A phenylalanine on a β-strand, with leucine and isoleucine side chains nearby, marks the site where a 74-residue minibinder meets phosphoserine phosphatase from Liberibacter. All the structures and outcomes here are computed predictions, and none has been measured.

Target sequence: MALIATLITHRSNSILNNSLVKQIMQTVNSSMFYWLADSISCEIILPPHGTIDHYKQKILSIIADKPIDLVIHQHENRRKILLIADMDSTMIEQECIDELADTIGIKEQVSRLTSRAMNGEMPFQDSLRERVSLLKGISTKIIYSLIEKRITYTPGGYELVNTMKKNGAFTLLVSGGFTIFAHVIAQHLGFNHYYANNLIEKNEILTGEVLEPILDRESKSKILLETTKNLQINPEDAIAVGDGTNDLDMIKLAGYGVAFHAKPTLAEQAKIRIDHSDLESLLYIQGYKQHEIVKYT

Starting binder: MSEEEVERFIRRVRRFFRRRGIHVAKMQLRNGDTLRLWFVDEESVKLLLKVTIDLKTGEFIDLSPEDRKILEKI

This is the structural model for those sequences.
């Protein structure tokens, strides 16, 4: 089957036009393209005799200095039945624990514990337990107020979740953060289910304890594998998205593993990089057209 | 079933099960020749039922008579 080059630019610019598309088509010797969304995203049908790397090199010679994302993939099985998405810095624009730590004046303490775990000075689980212990005595009302006042949703996220659901996908939000955040965010965006760490509370006050077992980097890939097994589908039938190294195993397992505005260490290893456009790009990668997209109102 | 009748069926079953916390996922297979539905409990993330429809004939594939009757009543 034919290979497809999907080109995506941010909805706010007009760099992707007919002239540029025709230039790319000439370079790859293609005779056919069509718009998924006018001036935002198009598909170029690639001749069958080249490889993905061959076409990628040719197209990048034209677009590498332009704010255009490129994905080259097979024409078949583009629409995924499972979405697995990271929360912090992916579906929302913030890191929830950082916003909470800042709000209650413990940002430096939390940052030091995070750095120690990242530097290998303590196990991730111990770092998480100590960070959570600093939250002892905090009212859950502060957290709900923080979500309302300080959390912003990444553009295209609502459209991604609800368009995929309308078209038959099952949608999961997976987070190394906390269920008190993930519950509200998943409900707002319309996710079918979420996984996160549970902060123990008593009378709406955090106890400083987290429910075991703790979700870690390996947990996201395990959730993907268990979910695909439970649904009797393959990881190839999933699209996964994240921004950080804790998403790498999940991203590598999914059929479409997407590094979204990601840290270099993830972006360099991901099959699909989105560096310029928003989360609607994941719909265009799957072949959804603009008129099929469920809009936030 | 025609293409239109299949779409109406899917909308009906999705509405019925959504009220009960069950998501009905779907995917077309074999270059559009078959349609598969997954009935997934949202709370447990467990598969309750998998149904396959031959889009050329409109017939269910590998569905028990009991499950067929249940779906047709909806």
């Amino acid at each position: 089957m034919a290979l497809i080059a999907t080109l995506i630019t941010h909805r706010s610019n007009s760099i992707l036009n007919n002239s540029l598309v025709k230039q790319i088509m000439q370079t790859v010797n293609s005779s056919m393209f069509y718009w998924l969304a006018d001036s935002i995203s198009c598909e170029i049908i690639l001749p069958p005799h080249g490889t993905i790397d061959h076409y990628k090199q040719k197209i990048l010679s034209i677009i590498a200095d332009k704010p255009i994302d490129l994905v080259i993939h097979q024409h078949e099985n583009r629409r995924k039945i499972l979405l697995i998405a990271d929360m912090d810095s992916t579906m929302i624009e913030q890191e929830c624990i950082d916003e909470l730590a800042d709000t209650i004046g413990i940002k430096e303490q939390v940052s030091r514990l995070t750095s120690r775990a990242m530097n290998g000075e303590m196990p991730f689980q111990d770092s998480l337990r100590e960070r959570v212990s600093l939250l002892k005595g905090i009212s859950t009302k502060i957290i709900y107020s923080l979500i309302e006042k300080r959390i912003t949703y990444t553009p295209g996220g609502y459209e991604l979740v609800n368009t995929m659901k309308k078209n038959g996908a099952f949608t999961l939000l997976v987070s190394g953060g906390f269920t008190i955040f993930a519950h509200v965010i998943a409900q707002h965006l319309g996710f079918n289910h979420y996984y996160a760490n549970n902060l123990i509370e008593k009378n709406e006050i955090l106890t400083g304890e987290v429910l075991e077992p703790i979700l870690d980097r390996e947990s996201k890939s395990k959730i993907l594998l268990e979910t695909t097994k439970n649904l009797q589908i393959n990881p190839e039938d999933a699209i996964a998205v994240g921004d950080g190294t804790n998403d790498l195993d999940m991203i590598k397992l999914a059929g479409y593993g997407v590094a979204f505005h990601a840290k270099p260490t993830l972006a360099e290893q991901a099959k699909i990089r989105i560096d310029h456009s928003d989360l609607e790009s994941l719909l265009y990668i799957q072949g959804y057209k603009q008129h099929e997209i469920v809009k936030y109102t | 079933m025609s293409e239109e009748e299949v779409e109406r069926f899917i909308r009906r079953v999705r509405r019925f099960f959504r009220r009960r916390g069950i998501h009905v996922a779907k995917m077309q297979l074999r270059n559009g020749d078959t349609l598969r539905l997954w009935f997934v409990d949202e709370e447990s993330v467990k598969l309750l039922l998998k149904v396959t429809i031959d889009l050329k004939t409109g017939e269910f594939i590998d569905l028990s008579p009991e499950d067929r009757k249940i779906l047709e009543k909806i």

The starting binder lays its sheet against this patch. Its Val40 and Val45 touch that phenylalanine, Phe170, while its Trp38 lies against target Ile81 and Ile233, and its Leu47 against target Leu231 and Gln232. Each trial makes substitutions in the binder, starting from the best version so far, the working design.

## Trial 1: Loop and third strand

The Glu42→Asp + Glu43→Pro + Lys50→Ser variant is predicted to bind less tightly than the starting design. Glu42 had hydrogen-bonded to target Asn192 and His193, and Lys50 to target Gln232. The binder now docks differently, with Asp42 forming a salt bridge to target Lys149, Pro43 grazing that lysine and Ser50 finding no lasting partner. The shorter side chains and stiffer loop may fit the original site poorly.

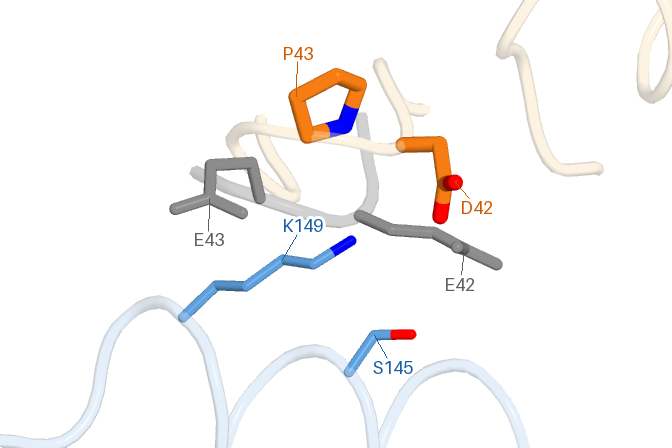
Glu42→Asp and Glu43→Pro near target Ser145 and Lys149, with the old binder laid onto the new pose, old side chains gray, new ones orange and target residues blue. Here and below, any dashes link polar atoms that lie close in one sampled model; the text goes by what most predictions agree on, which may be fewer bonds.

## Trial 2: Helix and loop

Under Arg14→Val + Glu43→Thr, predicted affinity falls sharply, and the binder cannot be placed reliably. Arg14 had hydrogen-bonded to the backbone of target Lys165 and Lys166, which a valine side chain cannot do. Glu43 only brushed target His193, so I suspect the arginine, though the two effects cannot be separated.

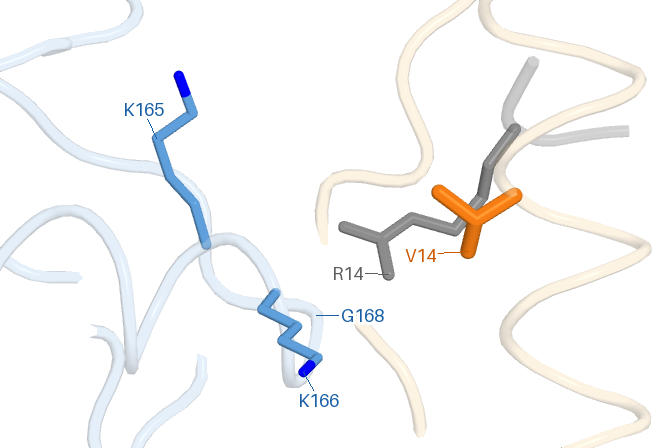
Arg14→Val, laid onto the earlier pose, beside target Lys165, Lys166 and Gly168.

## Trial 3: Positions 14 and 47

With Arg14→Gln + Leu47→Thr, affinity is expected to drop a long way. No dependable pose emerges. Glutamine lacks arginine's reach and charge, and threonine offers less hydrophobic surface to target Leu231 and Gln232, so either could be responsible.

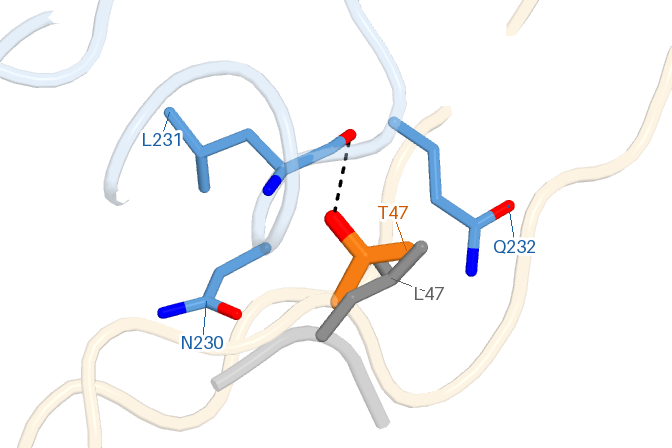
Leu47→Thr beside target Asn230, Leu231 and Gln232.

## Trial 4: Two leucines

Set against the starting design, Ala25→Leu + Glu42→Leu comes out better in predicted binding. Ala25 packed only on target Ile81, whereas Leu25 also reaches Ala169, Leu231 and Ile233. Leu42 trades the glutamate's hydrogen bonds for packing on target Phe170. Covering more hydrophobic surface is a plausible reason, though neither leucine is tested alone.

The pose also shifts, giving binder Glu7 a salt bridge to target Arg79 and taking binder His23 off Phe170. This variant becomes the working design.

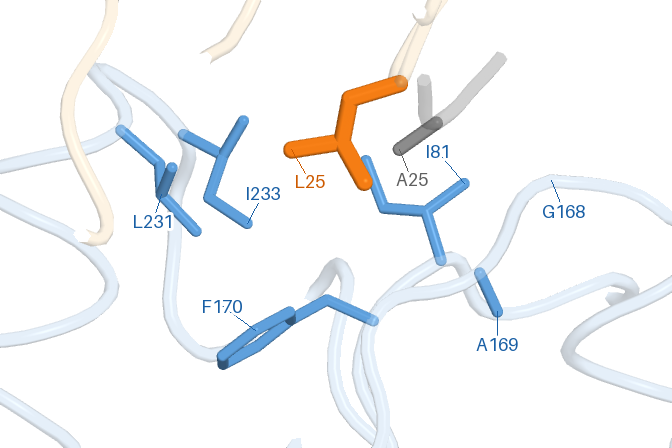
Ala25→Leu among target Ile81, Ala169, Phe170, Leu231 and Ile233.

## Trial 5: Two valines

Compared with the working design, Val24→Ile + Val45→Met ranks far lower for predicted binding. Val24 scarcely met target Gly168, but Val45 sat against target Phe170, His193 and Leu231. The variant has no trustworthy pose, perhaps because a long methionine cannot fit where the compact valine did.

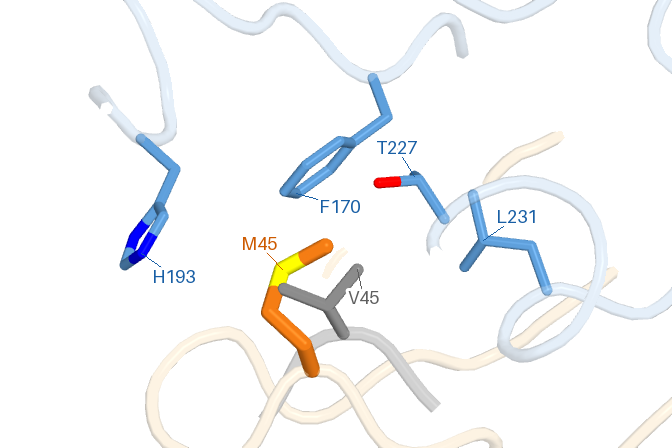
Val45→Met beside target Phe170, His193, Thr227 and Leu231.

## Trial 6: Helix glutamates and position 47

The Glu4→Leu + Glu7→Gln + Leu47→Asn variant is modelled as binding much less tightly than the working design. Its placement is uncertain. It removes the charges that paired Glu4 with target Lys289 and Glu7 with target Arg79, and puts a polar amide where Leu47 packed on target Leu231. Any of these could contribute.

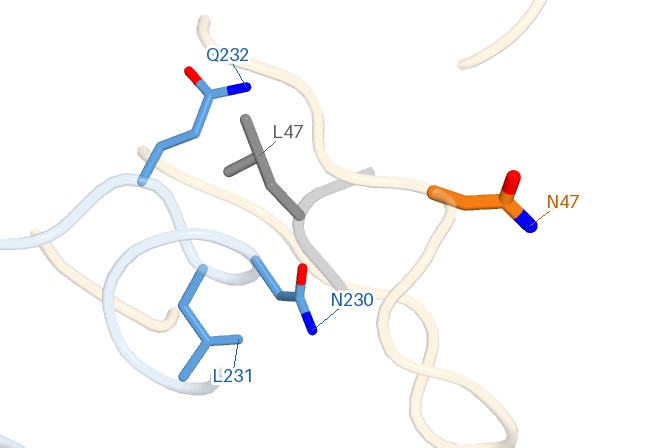
Leu47→Asn, superimposed on the earlier pose, near target Asn230, Leu231 and Gln232.

## Trial 7: Three charged positions

Under Glu3→Arg + Glu7→Ala + Lys46→Ala, computed affinity goes down. Glu3 had hydrogen-bonded to target His75, Glu7 had paired with target Arg79, and Lys46 had skimmed target Asn230 and Leu231. None of the replacements keeps a steady contact, and the pose shifts. Binder His23 returns to target Phe170, apparently without making up the loss.

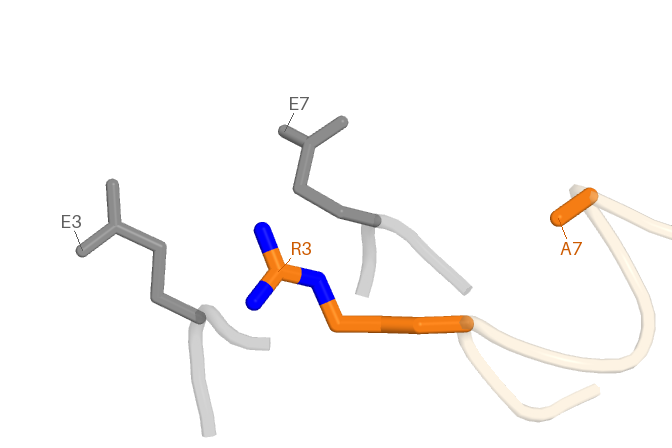
Glu3→Arg and Glu7→Ala, with the old binder laid onto the new pose and no target residue close enough to draw.

## Trial 8: Positions 3 and 46

With Glu3→Leu + Lys46→Ala, affinity is expected to decrease greatly. Neither new side chain engages the target. Binder Glu7, although retained, loses its salt bridge, and binder Arg14 loses its hydrogen bond to the backbone of target Asn167. These losses resemble those of the previous trial and do not explain the larger fall.

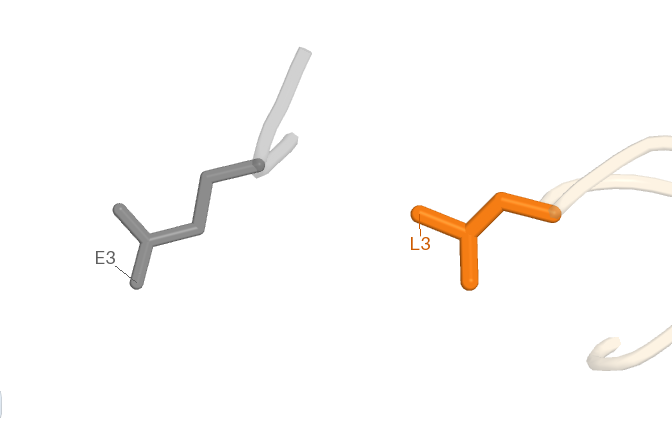
Glu3→Leu, with the old binder overlaid on the new pose and no target residue within drawing range.

## Trial 9: Neighbours on the third strand

Relative to the working design, the prediction for Lys46→Trp + Leu47→Thr is far worse. The binder finds no convincing pose. Leu47 had packed on target Leu231 and Gln232 and shared a backbone hydrogen bond with target Asn230. A smaller, polar residue here again accompanies a large loss, although the bulky tryptophan could also interfere.

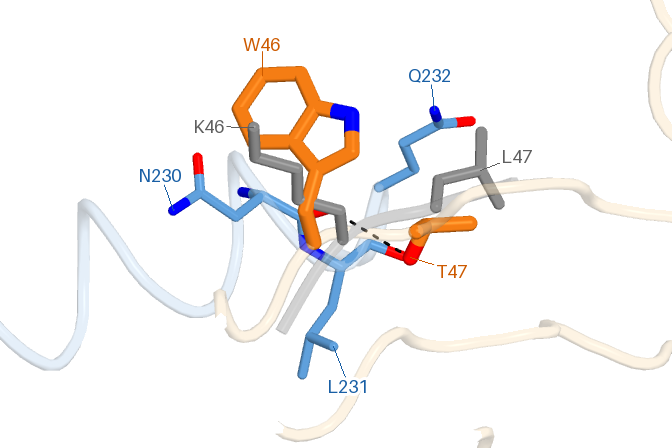
Leu47→Thr and Lys46→Trp beside target Asn230, Leu231 and Gln232.

## Trial 10: Two methionines and a histidine

The Lys26→Met + Val40→Met + Glu43→His variant ranks below the working design for modelled binding. Met40 adds target Phe170 to the valine's contact with Leu231, and His43 stays marginal. Met26, however, gives up the lysine's packing on target Ile81 and its salt bridge to target Asp237. The pose shifts, and those losses may outweigh the new packing.

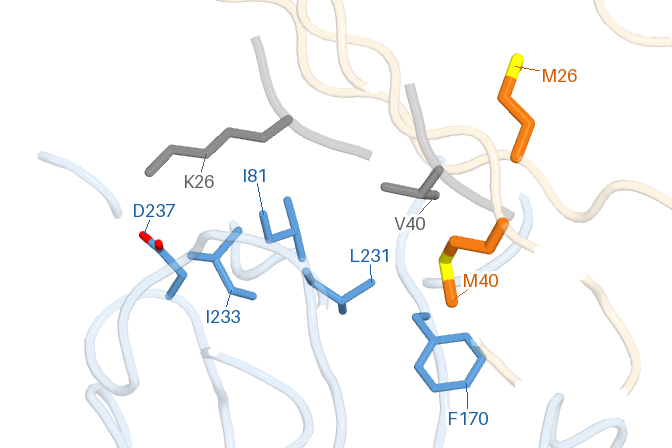
Val40→Met and Lys26→Met with target Ile81, Phe170, Leu231, Ile233 and Asp237.

## Trial 11: Two amides

The Leu29→Gln + Glu43→Asn variant is predicted to bind more tightly than the working design. Leu29 had no stable contact, whereas Gln29 rests on target Ile81, perhaps using its methylenes while its amide stays solvated. Asn43, like the glutamate, hardly reaches target His193.

The binder shifts, bringing its Met27 onto target Ile81 and Phe170 and breaking its Glu7 salt bridge. Both also happened in trial 10, so they cannot alone explain the gain. The two substitutions are carried forward.

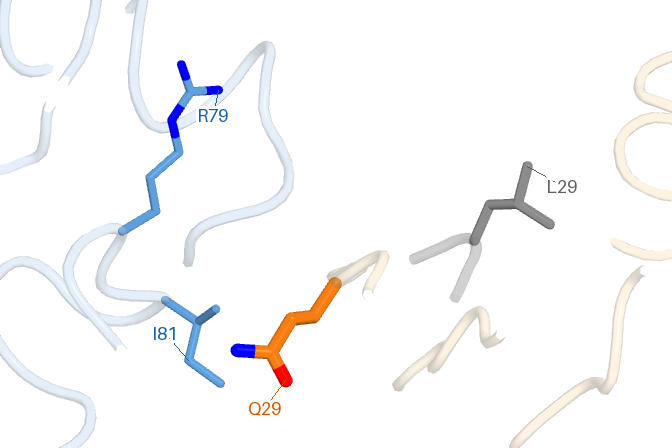
Leu29→Gln near target Arg79 and Ile81, with the old binder laid onto the new pose.

## Trial 12: Across the sheet

Under Asn31→Arg + Thr34→Ile + Leu47→Ile, predicted affinity declines. Arg31 gains packing and a hydrogen bond with target Asn77, position 34 stays out of contact, and Ile47 keeps the leucine's target partners, Leu231 and Gln232. The contacts do not explain the decline, though β-branched isoleucine may fit less well.

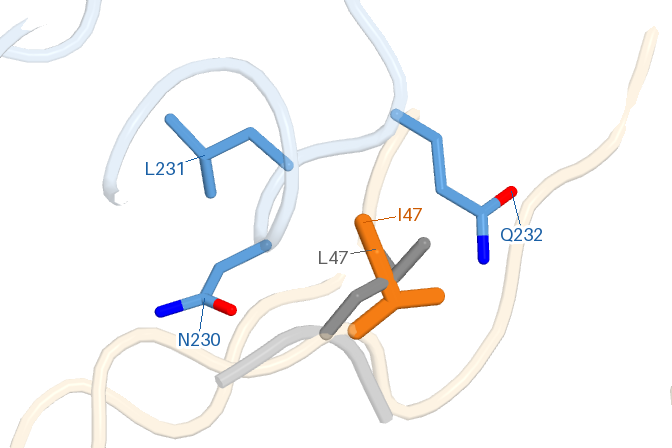
Leu47→Ile against target Asn230, Leu231 and Gln232.

## Trial 13: Two positive charges

With Gln28→Lys + Trp38→Arg, affinity is expected to stay about the same. Position 28 keeps its backbone hydrogen bond to target Gly168. Arg38 loses the tryptophan's contact with target Ile81, but still packs on Ile233 and hydrogen-bonds to the backbone of Gln232 as well as Leu231. The exchange may be roughly even, and the working design is unchanged.

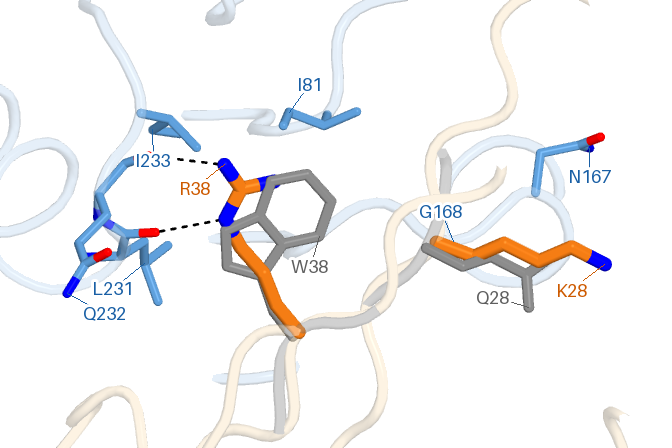
Trp38→Arg and Gln28→Lys with target Ile81, Gly168, Leu231, Gln232 and Ile233.

## Trial 14: First strand and loop

Against the working design, Leu25→Ala + Gln28→Met + Ser44→Lys comes out ahead in computed binding. Leu25 had by now moved onto target Phe170 and Asn192, and alanine keeps the Phe170 contact. Met28 preserves the backbone bond to target Gly168, while position 44 remains without a steady partner. Binder Val40 and Leu42 both gain packing on Phe170, possibly because the smaller alanine leaves them room. All three substitutions are kept.

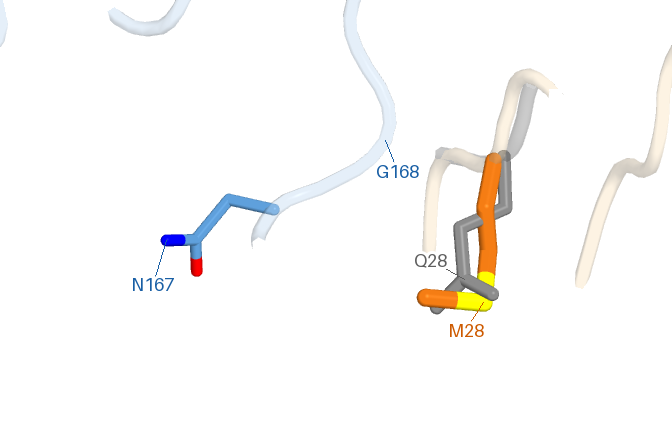
Gln28→Met beside target Asn167 and Gly168.

## What the target wants

The trial 14 variant is the best overall and is predicted to bind far better than the start, with a confidently modelled interface. It carries Gln28→Met + Leu29→Gln + Glu42→Leu + Glu43→Asn + Ser44→Lys, with position 25 back at alanine.

Final binder: MSEEEVERFIRRVRRFFRRRGIHVAKMMQRNGDTLRLWFVDLNKVKLLLKVTIDLKTGEFIDLSPEDRKILEKI

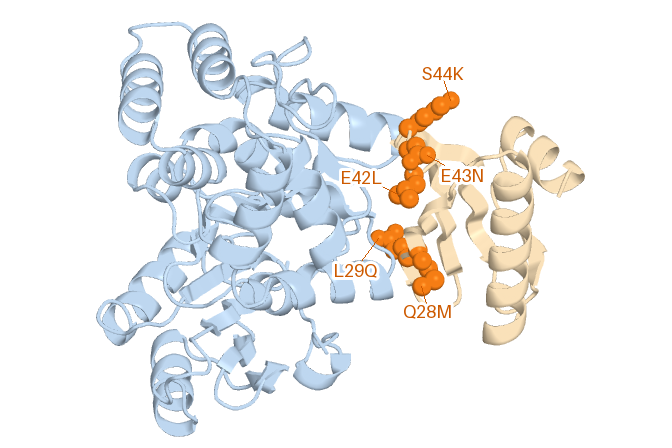
The whole final complex, with the target pale blue, the binder pale orange and side chains that differ from the start as orange spheres.

The predictions favor hydrophobic cover for target Phe170, supplied by binder Ala25, Met27, Val40, Leu42 and Val45. Alongside, binder Met27, Gln29 and Trp38 cover target Ile81, and binder Leu47 lies on target Leu231 and Gln232. Hydrogen bonds to the target backbone come from the binder's main chain at position 28 and from Trp38 and Lys50. Position 38 appears to accept either tryptophan or arginine, both able to pack and donate a hydrogen bond, while the preferred size at 25 seems to depend on the pose.

The predictions disfavor small polar residues at binder position 47 and, less certainly, a longer side chain at 45. Variants replacing binder Arg14, Glu3, Glu7 or Lys26 also fare worse in the earlier poses, although none of these is a main contact in the final one. Because every substitution came with others, these preferences remain inferences.